# Designing an antibody Fv against a BACON domain-containing protein

The target is a BACON domain-containing protein from Sphingobacteriaceae.

Target sequence: MKKVTRWMALSLAVALIVSVSSCKKDKDSPNGTHKIVYKAEISGGGQISTAIFTNAQGDQTTQTDVNTTTWTSAELTIPESVQVIGFGCSGSGATASSTLKIQIYVDGNLVKENTGTGTILTASTTYSF

Starting Fv, numbered sequentially along each chain: VH: EVQLVESGGGLVQPGGSLRLSCAASGFTFSSYAMSWVRQAPGKGLEWVSVIDTDGSTYYADSVKGRFTISRHNSKNTLYLQMNSLRAEDTAVYYCARDKYGFDVWGQGTTVTVSS VL: DIVMTQSPSFLSASVGDRVTITCRASQGVAIWVAWYQQKPGKAPKLLIYAAIFLQSGVPSRFSGSGSGTEFTLTISSLQPEDFATYYCQQGYDDDKPTFGQGTKLEIK

Predicted starting complex, target first:
Amino acid sequence: MKKVTRWMALSLAVALIVSVSSCKKDKDSPNGTHKIVYKAEISGGGQISTAIFTNAQGDQTTQTDVNTTTWTSAELTIPESVQVIGFGCSGSGATASSTLKIQIYVDGNLVKENTGTGTILTASTTYSF
Amino acid sequence: EVQLVESGGGLVQPGGSLRLSCAASGFTFSSYAMSWVRQAPGKGLEWVSVIDTDGSTYYADSVKGRFTISRHNSKNTLYLQMNSLRAEDTAVYYCARDKYGFDVWGQGTTVTVSS
Amino acid sequence: DIVMTQSPSFLSASVGDRVTITCRASQGVAIWVAWYQQKPGKAPKLLIYAAIFLQSGVPSRFSGSGSGTEFTLTISSLQPEDFATYYCQQGYDDDKPTFGQGTKLEIK
């Protein structure tokens, strides 16, 4: 397991506070929302350690200590006023051939995908509405 | 309003000492790591030192053994004690708050080391 | 120390151009890269954090990409106020969070 850096640790603290507030404030909008799911998968062995993604307020949520080969976010309801969403993921691969694939789904459709390869696995992507 | 204000810069002779201060306001100072960054005239940014929330300190090799970073959390103040100053320490010195990167900077204070 | 090398060191471009600045790390730094803008006589301003996320108050023409060792800052349609020097920084080694050497962007 990689050490949590200050940038990662500080992100987690901010993300936890925002996530709690977001869950209590999830509002249905009859017009102008999107359903977002973020997904990550390692092939060839390894573990996902960290995921960071745009939450329903347009801020960022960080999850650490994921420690699995796959990870999927909760479905987020994001208002159309959020113009750009992002997803980043890091982990470790068992071999130099290990891969990390990340995906952004918008309203059930895959709109972005990216990969990283190696014993240090990273990938990131953004989507603009 | 989140704000950082540096002070204590000035003209000093080689071998001299100077103490910089950075007054913080508008946020919970004790919850953030704090850094000093310097910029020599016409040059790029150089990270100098950081103090973490637990009091751990780290330094660039160019200043290690000569500079000491410290903080006083109840006064919302960051310090940089600079000893054995050299001409190459001449720079604008910024303090910065660490949040996903350095998200808040002061205006800088100028240190000139010259005979 | 992790060395961050920016390319190009100097760039001249016209209003409306798409501008790309790259930053290469001497080892993998995951997604822990920030980008800064600095105008003459001013403190730096954070633009991008965690390689891809736009800091609050930064115009949407700025975007970041990359992970591992290669990172890119893009300005999609250059404006006159974007004349500045740009720096990348890694925070993967948070005991020595080093900066790139800078890229000076001039408007033709």

All structures and binding outcomes here are computed predictions, untested by experiment.

## Around target R6 and W7

Heavy-chain V50 packs against target R6. How does V50F look for binding?

Prediction: Unremarkable, with binding about unchanged. The ring also rests on R6, while heavy-chain D52 stops packing there. The starting sequence remains the working design.

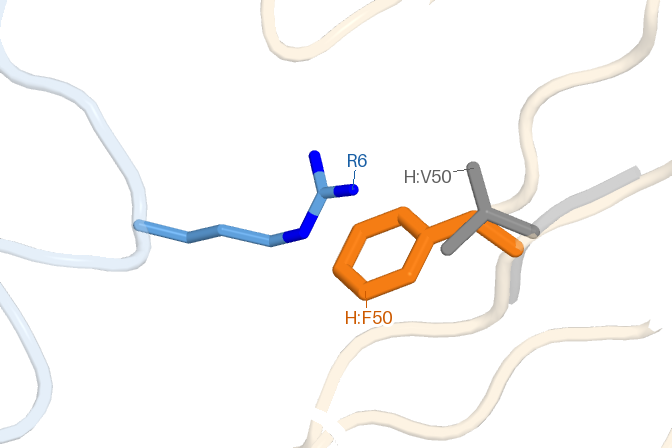
Heavy-chain V50F beside target R6, with the old side chain gray, the new one orange and target residues blue. Throughout, dashed lines are the polar contacts of just the one model drawn; only those that persist from model to model count as bonds in the text.

Heavy-chain A33 only grazes target R6. Does A33I make this a better binder?

Prediction: No, it is about the same. Isoleucine reaches R6 and heavy-chain Y100 gains contacts, apparently to little effect. A33 stays.

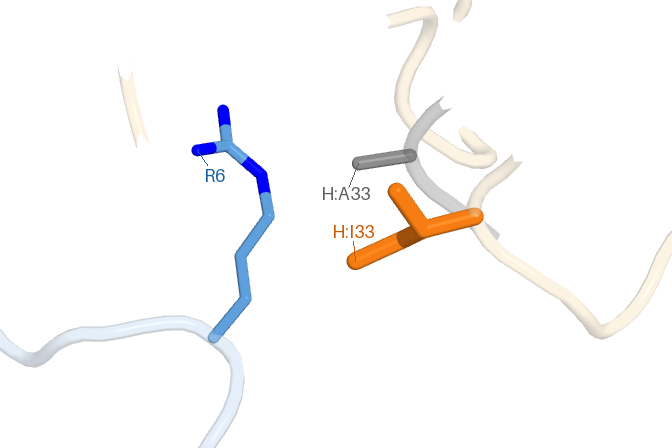
Heavy-chain A33I beside target R6.

Light-chain G91 lightly brushes target T5 and W7. What does G91P do to affinity?

Prediction: It leaves affinity roughly alone. Proline packs against W7, but light-chain A34 no longer does, so gains and losses may cancel. G91 stays.

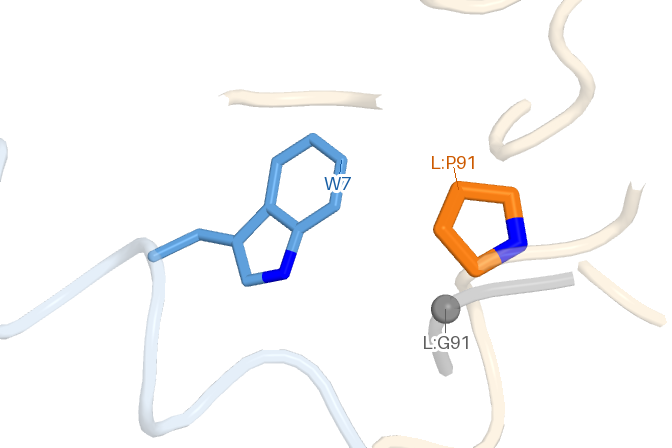
Light-chain G91P beside target W7.

## The light chain and the target's strands

Light-chain A30 skims target T122, and light-chain I31 skims target I52, G88 and T122 to S124. What is the verdict on A30G with I31F?

Prediction: Favorable: binding improves, and both substitutions enter the working design. F31 lies against target I52, G88 and C89, while G30 still hardly meets T122. The ring plausibly covers the flat surface left by G88, which has no side chain, although this trial cannot divide the credit.

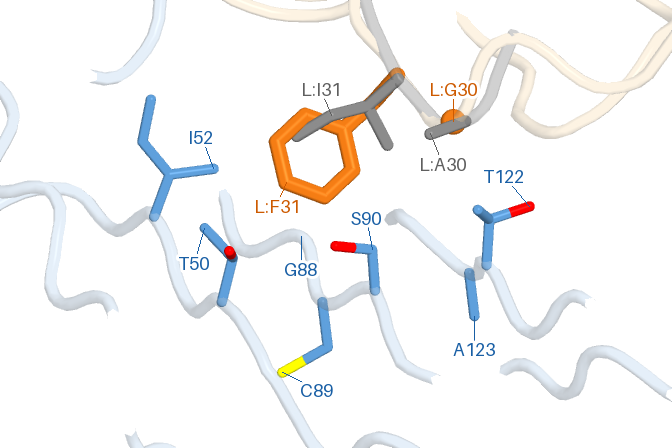
Light-chain A30G and I31F near target I52, G88, C89 and T122.

Heavy-chain K99 packs against target L10 and makes a backbone hydrogen bond to W7. Light-chain I52 covers target G86, F87, S124 and T126. Does K99A with I52L compromise binding relative to the working design?

Prediction: Yes, it does, and neither is kept. A99 only brushes target R6 and W7, and L52 retains packing only with S124. Either loss could be responsible.

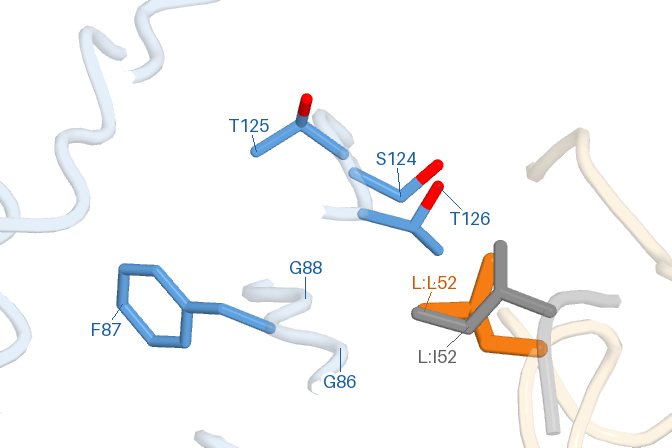
Light-chain I52L near target G86, F87, S124 and T126.

Light-chain F53 nestles against target I52, F53, Q60 and G86. How would binding shift with light-chain F53Y?

Prediction: It would likely weaken greatly, so phenylalanine stays. The complex cannot be modelled reliably. The added hydroxyl may lack room or a partner, but that is conjecture.

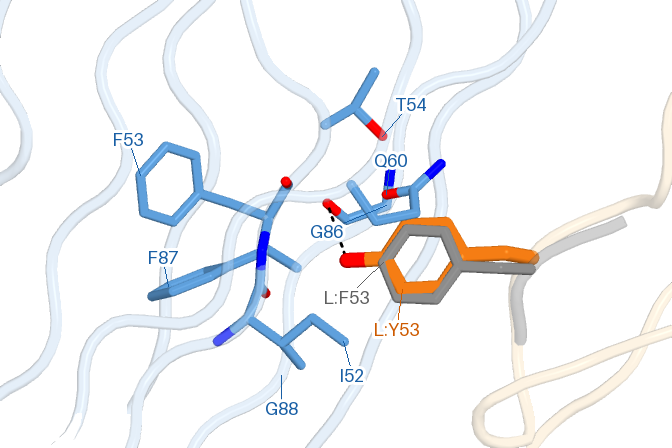
Light-chain F53Y among target I52, F53, Q60 and G86.

Light-chain Y49, in the framework, packs against target Q60 and hydrogen-bonds to it. How does Y49W look for binding?

Prediction: Poor; binding deteriorates, and Y49 stays. Tryptophan keeps the packing but loses the hydrogen bond, suggesting that the tyrosine hydroxyl is useful here.

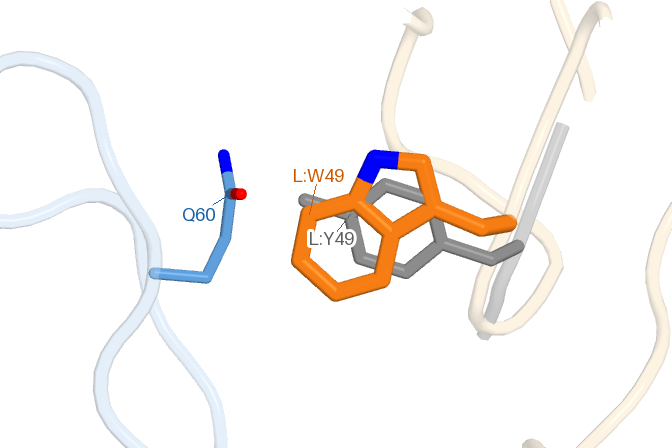
Light-chain Y49W beside target Q60.

## Light-chain CDR-L3 and CDR-L2

Light-chain G91 grazes target T5 and W7. Light-chain D94 forms salt bridges with target K3 and R6, hydrogen-bonds to R6 and packs against T5 and R6. Does G91Y with D94L make a better binder?

Prediction: No, a worse one, and both are dropped. L94 lies along target K3 to R6 without those polar bonds, and Y91 scarcely meets T5. Light-chain W32 and A34 also lose their packing with target W7. Lost charge pairing or disturbed packing could explain the result.

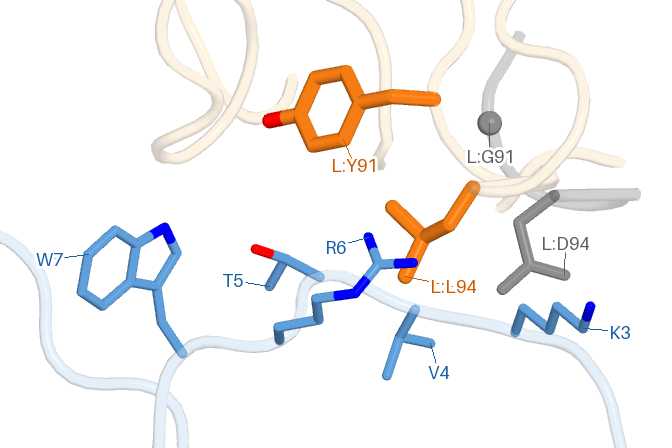
Light-chain G91Y and D94L along target K3 to W7.

Light-chain I52 sits in CDR-L2 against target G86, F87, S124 and T126. What does I52L alone do to affinity?

Prediction: It reduces affinity even with heavy-chain K99 intact, so isoleucine stays. Leucine again packs only with S124, and hydrogen bonds to target Q60 and T122 disappear. The two side chains are equal in size, so the position of the branch probably determines the fit.

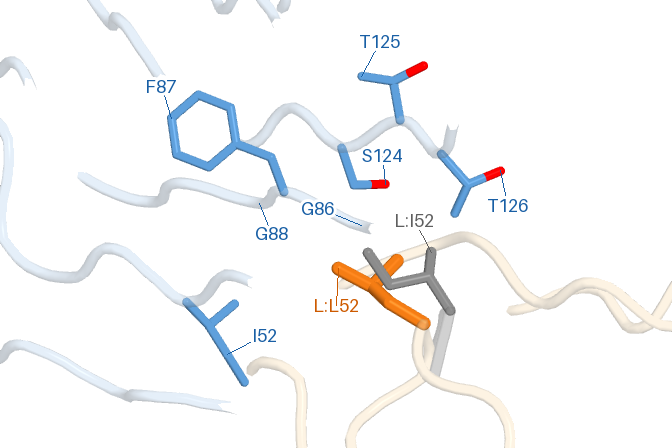
Light-chain I52L near target I52, G86, F87, S124 and T126.

## CDR-H3, CDR-L1 and their neighbors

Heavy-chain D98 forms a salt bridge with target R6 and a hydrogen bond to W7. What is the verdict on D98W?

Prediction: Unfavorable, with weaker binding, so D98 stays. Tryptophan packs against both residues, but that seems a poor exchange for the polar bonds.

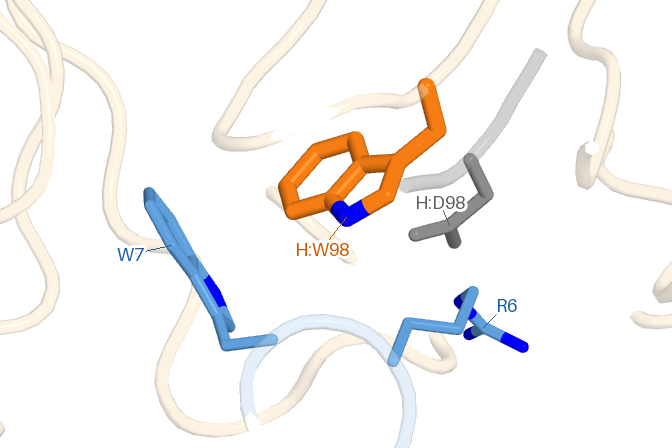
Heavy-chain D98W beside target R6 and W7.

Light-chain W32 rests on target W7 and M8, and light-chain A34 also meets W7. Does W32E with A34K compromise binding?

Prediction: Yes, and neither is kept. E32 only grazes target K2, K34 finds no stable contact, and the antibody shifts on the target. Charged side chains probably suit this nonpolar patch badly, though their effects are not separated.

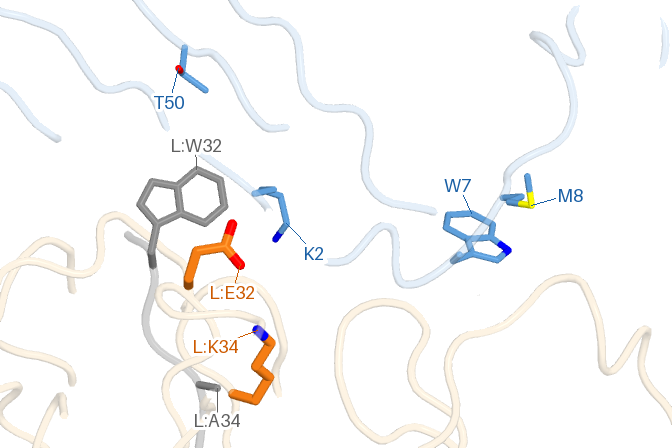
Light-chain W32E and A34K near target K2, W7 and M8.

In the working design, heavy-chain A33 packs against target R6, and light-chain F31 against target I52, G88 and C89. How would binding shift with A33Q and F31G?

Prediction: It would likely weaken sharply, and both are dropped. No dependable bound structure emerges. Removing the ring is a plausible cause, but the glutamine may also contribute.

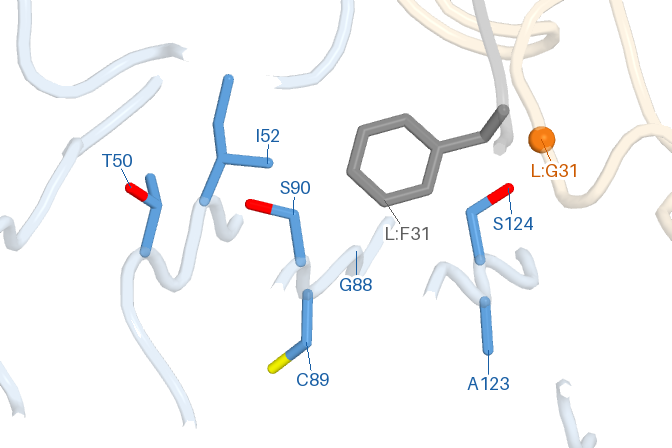
Light-chain F31G near target I52, G88 and C89.

Heavy-chain G101, in CDR-H3, has only slight contact with target W7. How does G101E look for binding?

Prediction: Poor; binding deteriorates, and G101 stays. The bound arrangement is uncertain, so contacts offer no explanation. A charged side chain may be hard to accommodate beside W7.

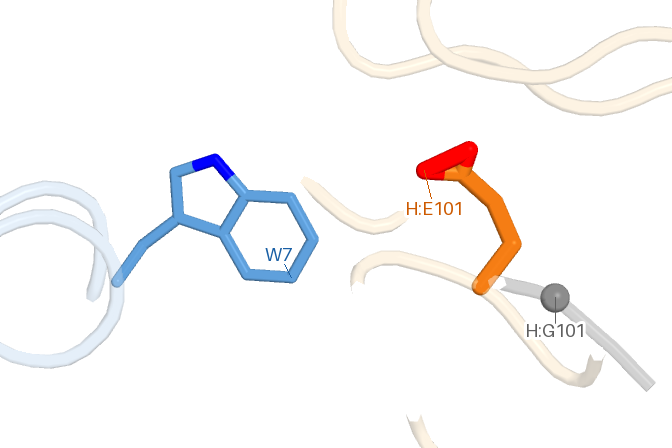
Heavy-chain G101E beside target W7.

Light-chain G91 still just brushes target T5 and W7. Does G91P make a better binder now that light-chain G30 and F31 are present?

Prediction: No, a worse one, with no reliable placement on the target. G91 stays. Proline is neutral in the starting design, so its effect appears to depend on the surrounding sequence, for reasons that are unclear.

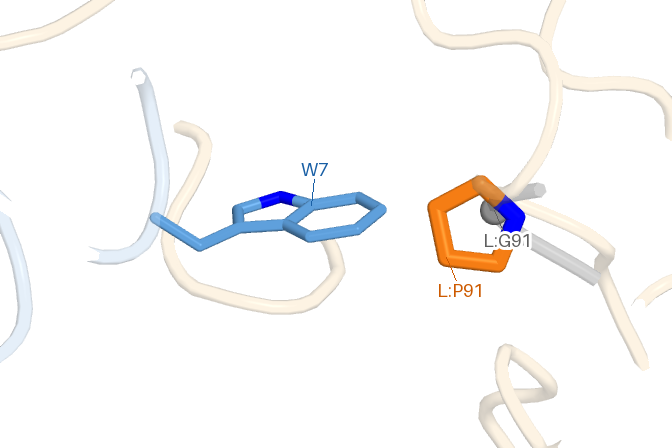
Light-chain G91P beside target W7.

## Heavy-chain CDR-H3 and CDR-H2

Heavy-chain Y100 makes glancing contact with target W7 and L10. What does Y100F do to affinity?

Prediction: It leaves affinity about the same, and is not kept. Phenylalanine packs against both residues, suggesting that closer nonpolar contact alone brings little here.

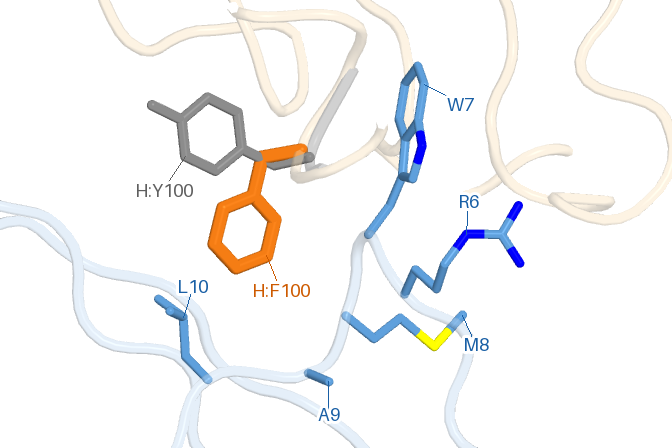
Heavy-chain Y100F near target W7 and L10.

With heavy-chain Y100 still skimming target W7 and L10, what is the verdict on Y100R?

Prediction: Favorable: binding improves, and R100 joins the working design. Arginine packs against L10. Light-chain I52 gains contact with target I52, and light-chain F53 with target T54, although hydrogen bonds to target Q60 and T122 are lost. These mixed changes do not clearly explain the gain.

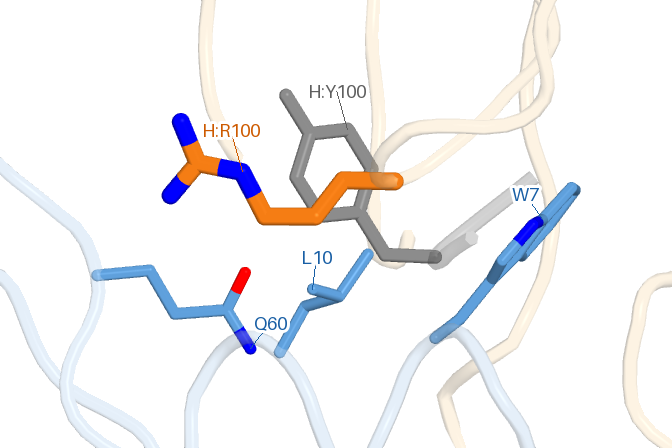
Heavy-chain Y100R near target W7, L10 and Q60.

Heavy-chain D52, in CDR-H2, forms a salt bridge with target R6. Does D52N compromise binding relative to the working design?

Prediction: No, it is an improvement, and is kept. Asparagine hydrogen-bonds to R6, heavy-chain R100 moves from target L10 to A9, and light-chain W32 and G91 engage target T5. Other aspartates already surround R6, so a neutral partner may ease repulsion among them.

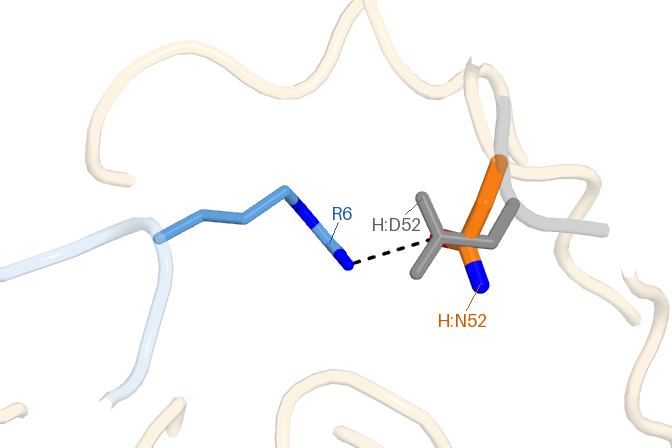
Heavy-chain D52N beside target R6.

## The whole interface

The best design carries light-chain A30G and I31F with heavy-chain Y100R and D52N. It is predicted to bind far better than the start, through a confidently modelled interface.

Final sequence: VH: EVQLVESGGGLVQPGGSLRLSCAASGFTFSSYAMSWVRQAPGKGLEWVSVINTDGSTYYADSVKGRFTISRHNSKNTLYLQMNSLRAEDTAVYYCARDKRGFDVWGQGTTVTVSS VL: DIVMTQSPSFLSASVGDRVTITCRASQGVGFWVAWYQQKPGKAPKLLIYAAIFLQSGVPSRFSGSGSGTEFTLTISSLQPEDFATYYCQQGYDDDKPTFGQGTKLEIK

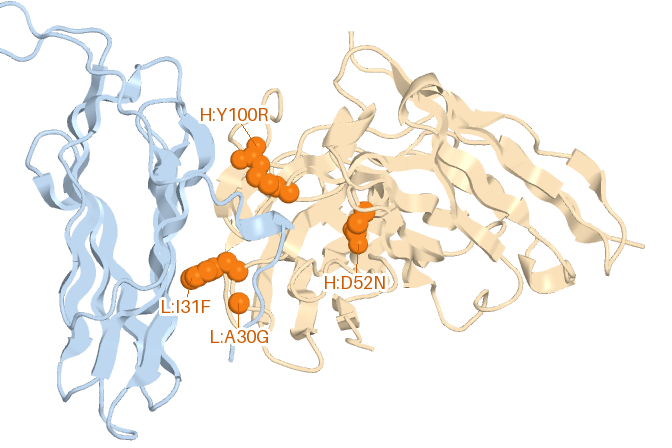
The final complex, with the target pale blue, the binder pale orange and side chains that differ from the start as orange spheres.

Around target R6, the predictions favor aspartates at heavy-chain 98 and light-chain 94 and 95, with neutral asparagine at heavy-chain 52. Target W7 is enclosed by uncharged light-chain W32, A34 and Q89. Light-chain D95 and Q89 are never varied, so their roles rest on modelled contacts alone. Heavy-chain 100 favors arginine, which in the final model packs against target W7 and A9 and forms a salt bridge with target D59.

Along the target's strands, the predictions favor closely fitting nonpolar light-chain residues: phenylalanine at 31 (introduced with G30), isoleucine at 52 and phenylalanine at 53. Light-chain Y49 adds a hydrogen bond, to target D59 in the final model.

The predictions argue against even conservative swaps such as light-chain Y49W, I52L and especially F53Y. They also disfavor trading heavy-chain D98 for bulk, proline at light-chain 91, light-chain G91Y with D94L, glutamate at heavy-chain 101, and charging light-chain 32 and 34 together.